Engineer: The target is an S24/S26 family peptidase from Paracholeplasma: MLKTIIDNDTFFEVVKTELAHNKTVSFKVKGQSMWPFYHDGLTTVLVSSATSLKKYDVVLANYQGKVILHRIIQIQGDSITLRGDATFRKEVVSVKEVFAKVVEHQTKKTIPSNQIRYRFKVWLWVHNPLRKPFIRLRSIK

The starting binder is a nanobody, numbered sequentially along its chain: DVQLVESGGGLVQPGGSLRLSCAASESLASTEFMAWYRQGPGEQRELVAVISFSGHSKYADSVKGRFTISRDNAKNMVYLLMSNLRPEDTAVYYCNRYNDTPWGQGTQVTVSS

How does it sit?

Analyst: All structures and changes in binding here are computed, not measured. The binder's Phe33, in CDR1, lies in a hydrophobic patch formed by the target's Phe11, Val14, Val15, Val25 and Phe27. In CDR2, Ser52, Ser54 and His56 hydrogen-bond to Glu18 on a target helix. In CDR3, Tyr98 meets target Phe11, while Asn99 bonds to the backbone of target Lys28 and Asp100 forms a salt bridge with its side chain.

Engineer: The binder's Glu32 sits near the like-charged target Glu18, and Ser57 grazes target Val14. What do Glu32His and Ser57Trp do?

Analyst: The mutant ranks worse than the start, and its placement is uncertain. Any relief of charge repulsion may be outweighed by the bulk of tryptophan, but the effects cannot be separated.

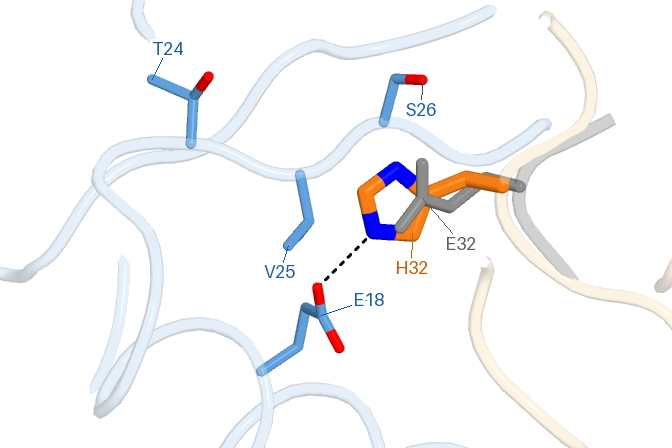
Glu32His beside target Glu18, Thr24, Val25 and Ser26, with the old side chain gray, the new one orange and target residues blue. These views use one predicted model apiece and draw its polar contacts as dashes; only those that persist from model to model count as bonds in the text.

Engineer: What about Tyr98Gly, at the contact with target Phe11?

Analyst: Predicted binding is reduced, and no reliable binding mode emerges. Glycine has no side chain, so it probably leaves that hydrophobic ring uncovered.

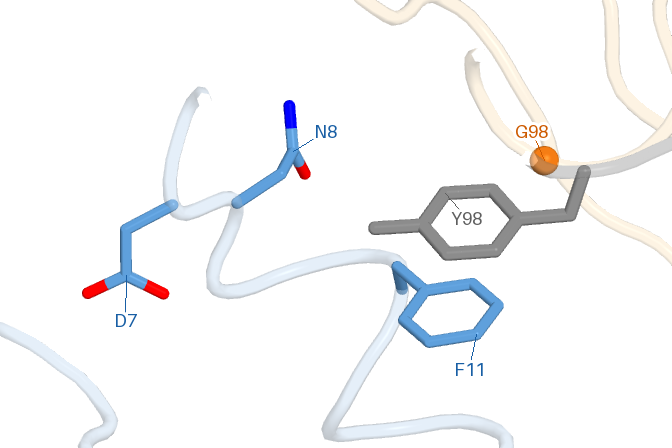
Tyr98Gly with target Asp7, Asn8 and Phe11.

Engineer: Lys58 rests against target Glu13 and Val14, and Tyr59 brushes target Thr10. How do Lys58Gly and Tyr59Arg fare?

Analyst: They give a predicted gain, and this mutant becomes the running best. Gly58 makes only faint contact, while the backbone of Arg59 hydrogen-bonds to target Thr10. The pair may let the binder's main chain settle against the helix, though neither can be credited alone.

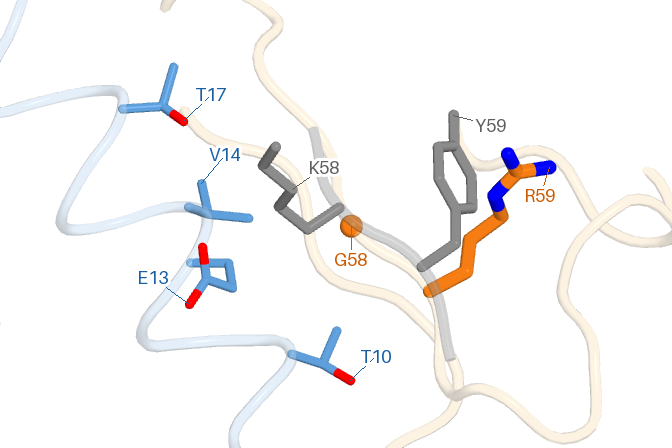
Lys58Gly and Tyr59Arg near target Thr10, Glu13, Val14 and Thr17.

Engineer: Next are Ser54Asp and Asn99Ala. The serine bonds to target Glu18, and the asparagine to the backbone of target Lys28.

Analyst: That mutant underperforms the running best in silico. Asp54 bonds to target Asn22 but brings a negative charge close to Glu18. Ala99 touches target Lys30 and loses the backbone bond. Repulsion and the missing bond could both contribute.

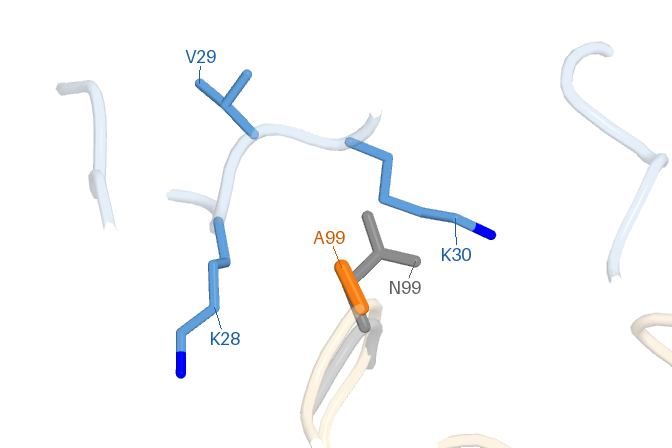
Asn99Ala alongside target Lys28, Val29 and Lys30.

Engineer: And Phe33Tyr, where the ring contacts target Phe11, Val14, Val25 and Phe27?

Analyst: The predicted loss is large, and the binder can no longer be placed with confidence. Tyrosine adds only a hydroxyl, which suggests that this patch tolerates extra length or buried polarity poorly.

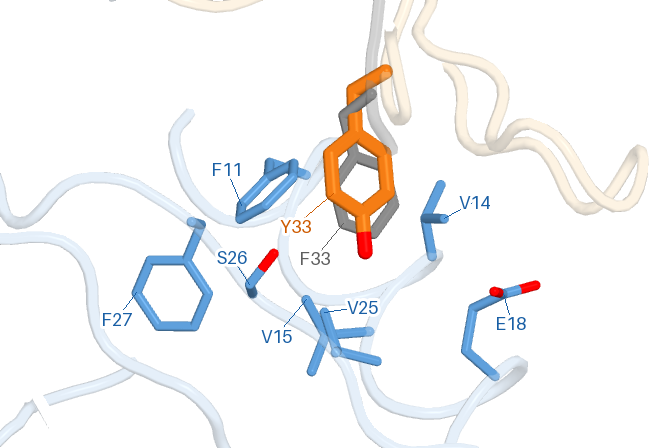
Phe33Tyr among target Phe11, Val14, Val25 and Phe27.

Engineer: Phe33Arg changes the same ring, together with His56Phe. The histidine touches target Thr17 and His21 and bonds to Glu18.

Analyst: This one ranks far worse, with no dependable pose. Burying arginine's charge in a hydrophobic patch is probably costly, and phenylalanine cannot supply the histidine's hydrogen bond.

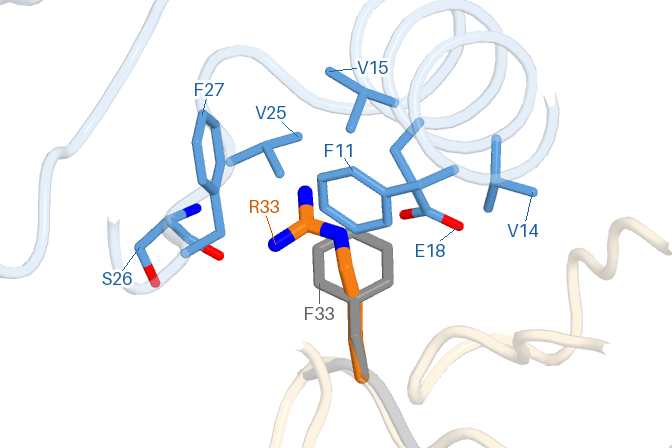
Phe33Arg laid onto the earlier design's pose, near target Phe11, Val14, Val25 and Phe27.

Engineer: What if Ser54His and Asn99Lys replace the side chains bonding to target Glu18 and the Lys28 backbone?

Analyst: A weaker binder is expected. His54 still bonds to Glu18 and reaches target Lys23. Lys99 bonds to target Asn8 instead of Lys28, and the binder's Val50 loses contact with target Val14. Giving up the backbone bond is again a plausible cost, though it is not isolated.

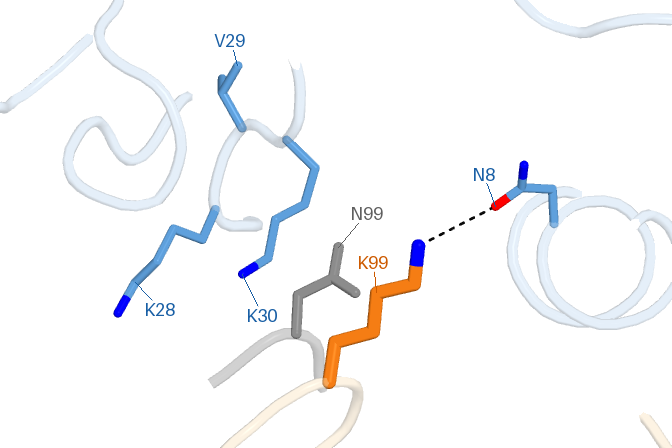
Asn99Lys with target Asn8, Lys28, Val29 and Lys30.

Engineer: In the running best, Glu32 leans on target Val25. What does Glu32Asp do?

Analyst: Predicted binding is improved, and the mutation is carried forward. Asp32 keeps that contact and hydrogen-bonds to both the backbone and side chain of target Ser26, while Phe33 gains contact with target Val15. The charge is the same, so the shorter side chain probably positions its carboxylate better against the strand.

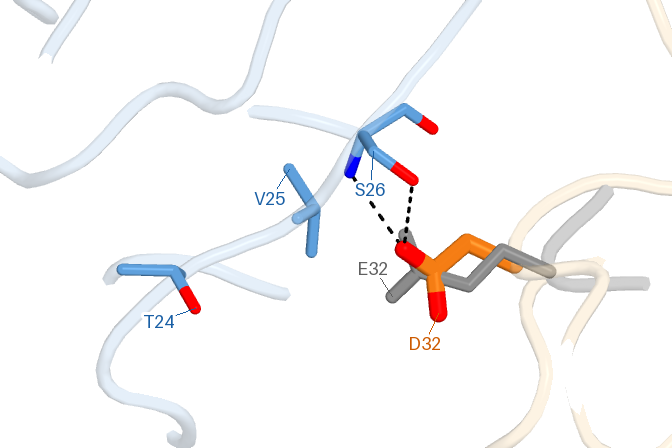
Glu32Asp beside target Thr24, Val25 and Ser26.

Engineer: Then come Asp32His, at that Ser26 contact, and His56Met, facing target Thr17, Glu18 and His21.

Analyst: Together they bring a predicted loss. His32 keeps the bond to the Ser26 backbone but not to its side chain, and Met56 touches only Thr17. Each position gives up a hydrogen bond, which may explain the result.

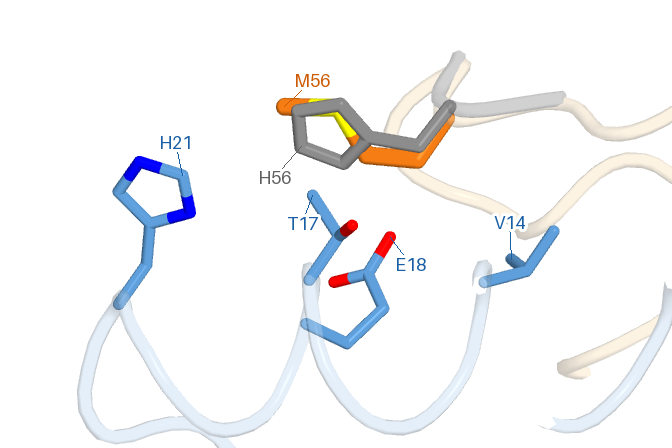
His56Met facing target Val14, Thr17, Glu18 and His21.

Engineer: Gly58 hardly reaches target Thr10 and Val14, and Tyr98 lies against target Phe11. How about Gly58Asp with Tyr98Thr?

Analyst: The mutant ranks worse. Asp58 contacts Thr10 and Thr98 still meets Phe11, but Asp32 slips off target Val25. Threonine may cover Phe11 less well, and the new acid may be unwelcome near target Glu13.

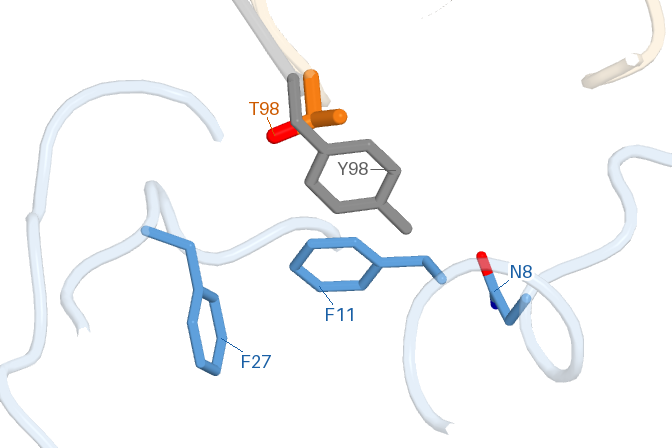
Tyr98Thr with target Asn8, Phe11 and Phe27.

Engineer: Ser52 touches and bonds to target Glu18. What happens with Ser52Asn, plus Tyr98Arg at the Phe11 contact?

Analyst: Predicted binding is sharply reduced, and the complex has no well-defined arrangement. Asparagine may be too long for the serine's place, and arginine may be a poor substitute for an aromatic ring, but there are no reliable contacts to judge from.

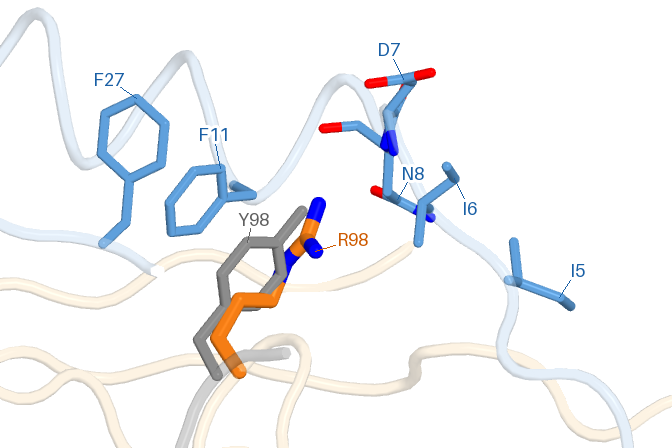
Tyr98Arg near target Ile5, Asp7, Asn8, Phe11 and Phe27.

Engineer: And Tyr98Asp alone, again opposite target Phe11?

Analyst: It is expected to be a much weaker binder. Asp98 finds no lasting partner, and the disruption spreads: Asp32 loses target Val25, Phe33 loses target Phe27, and Asn99 loses its bond to target Lys28. A short, charged side chain seems ill-suited to this surface, and the tyrosine may help hold the neighboring contacts in place.

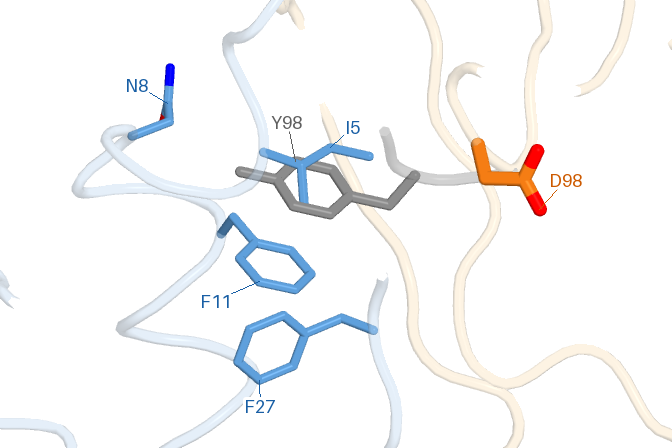
Tyr98Asp near target Ile5, Asn8, Phe11 and Phe27.

Engineer: What about Ser52Leu, where the serine bonds to target Glu18?

Analyst: It underperforms by a wide margin in silico. Leu52 touches target Val14, Glu18 and Val25 but cannot make the hydrogen bond. Although the binder's Thr31 gains a bond to target Ser26, Asp32 loses Val25 and the Ser26 backbone, and Phe33 loses target Phe27. The added bulk probably displaces CDR1 while depriving Glu18 of a polar partner.

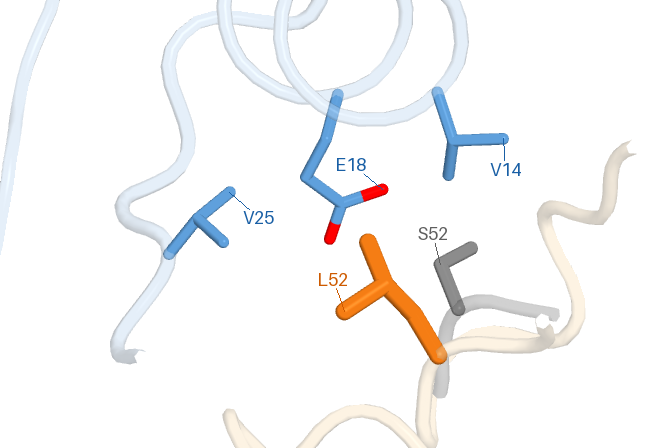
Ser52Leu among target Val14, Glu18 and Val25.

Engineer: Phe33 now contacts target Phe11, Val14, Val15, Glu18, Val25, Ser26 and Phe27, and the Arg59 backbone bonds to target Thr10. What do Phe33Ile and Arg59Ser do?

Analyst: The mutant ranks better and becomes the running best. Ile33 touches just Phe11 and Val25, Ser59 only skims Thr10, and Asp32 loses Val25 and the Ser26 backbone. However, the binder's Thr31 now lies against target Thr24 and Val25 and forms a backbone-to-backbone hydrogen bond with Ser26. A more compact hydrophobic residue may let CDR1 pair with the target strand, although the two mutations are not tested separately.

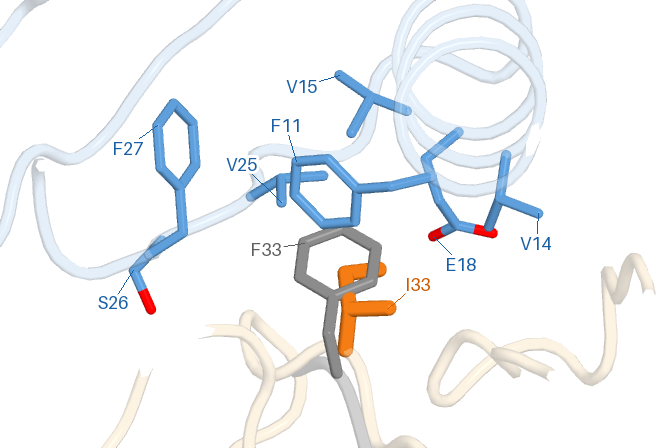
Phe33Ile among target Phe11, Val14, Val25, Ser26 and Phe27.

Engineer: Thr31 contacts target Thr24, Val25 and Leu46 and bonds to Ser26. How does Thr31Leu fare with Tyr98Met, at target Phe11?

Analyst: There is a large predicted loss. Leu31 still bonds to Ser26 through its backbone and touches Leu46, but leaves Thr24 and Val25. Met98 still meets Phe11. Threonine's fit and tyrosine's flat ring may both matter, though these modest contact changes do not fully explain so large a drop.

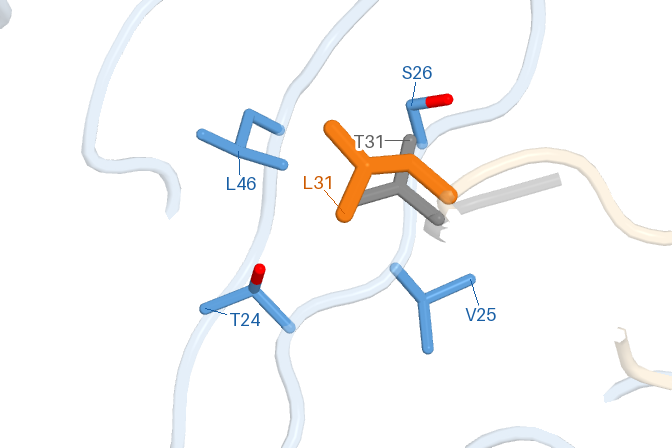
Thr31Leu beside target Thr24, Val25, Ser26 and Leu46.

Engineer: And Ile33Gly, where the isoleucine touches target Phe11 and Val25?

Analyst: That ranks far worse. Gly33 merely grazes target Ser26, presumably leaving the hydrophobic patch unfilled. The position appears to accept something smaller than phenylalanine while still needing nonpolar bulk.

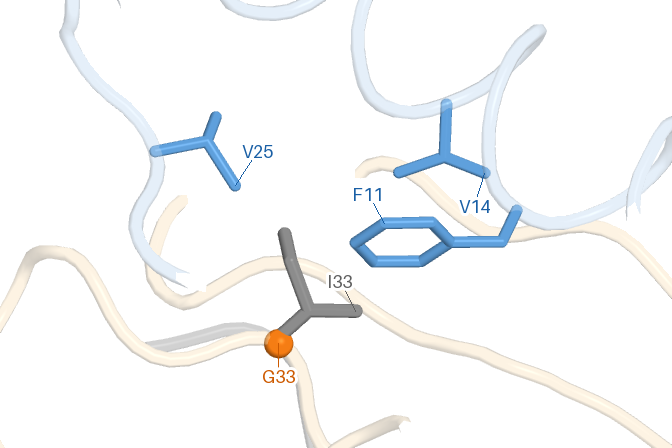
Ile33Gly with target Phe11, Val14 and Val25.

Engineer: Ser54 bonds to target Glu18, and Gly58 brushes target Thr10 and Val14. What about Ser54Gln with Gly58Arg?

Analyst: Predicted binding is essentially unchanged, so the running best stays. Gln54 touches target Glu18 and Lys23 without the hydrogen bond, Arg58 meets target Thr10 and Glu13, and the binder's Leu47 also reaches Thr10. The added contacts may offset the lost bond.

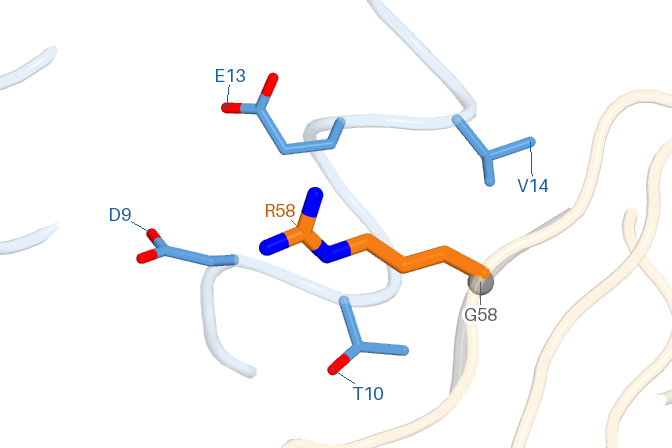
Gly58Arg near target Asp9, Thr10, Glu13 and Val14.

Engineer: Which design is best overall?

Analyst: The one carrying Glu32Asp, Phe33Ile, Lys58Gly and Tyr59Ser, the last by way of arginine. It ranks far better than the start, and its interface is predicted with confidence. Its sequence is: DVQLVESGGGLVQPGGSLRLSCAASESLASTDIMAWYRQGPGEQRELVAVISFSGHSGSADSVKGRFTISRDNAKNMVYLLMSNLRPEDTAVYYCNRYNDTPWGQGTQVTVSS

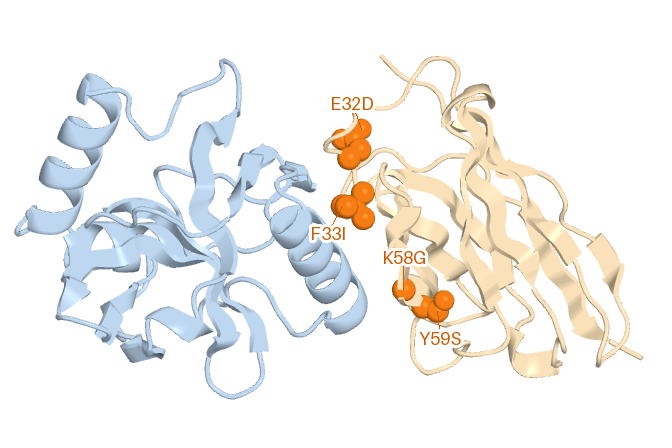
The final complex, with the target pale blue, the binder pale orange and side chains that differ from the start as orange spheres.

Engineer: So what does this target want from a binder?

Analyst: The predictions favor hydrophobic cover for target Phe11 and Val25, with isoleucine at binder position 33 and tyrosine at 98. Every mutant replacing that tyrosine ranks worse.

Around this core, they favor well-placed polar groups: Thr31 and Asp32 bonding to target Ser26, then Ser52, Ser54 and His56 surrounding target Glu18, and Asn99 and Asp100 holding target Lys28. Support for positions 31, 54, 56 and 99 comes from paired mutations, and for Asp100 only from its modelled salt bridge. Positions 54, 58 and 59 seem to allow some variety.

The predictions argue against glycine or charge at 33 and 98, tyrosine at 33, bulk at 52, and probably an acid beside target Glu18. They appear to reward fit and satisfied hydrogen bonds more than how much of the target any one side chain touches.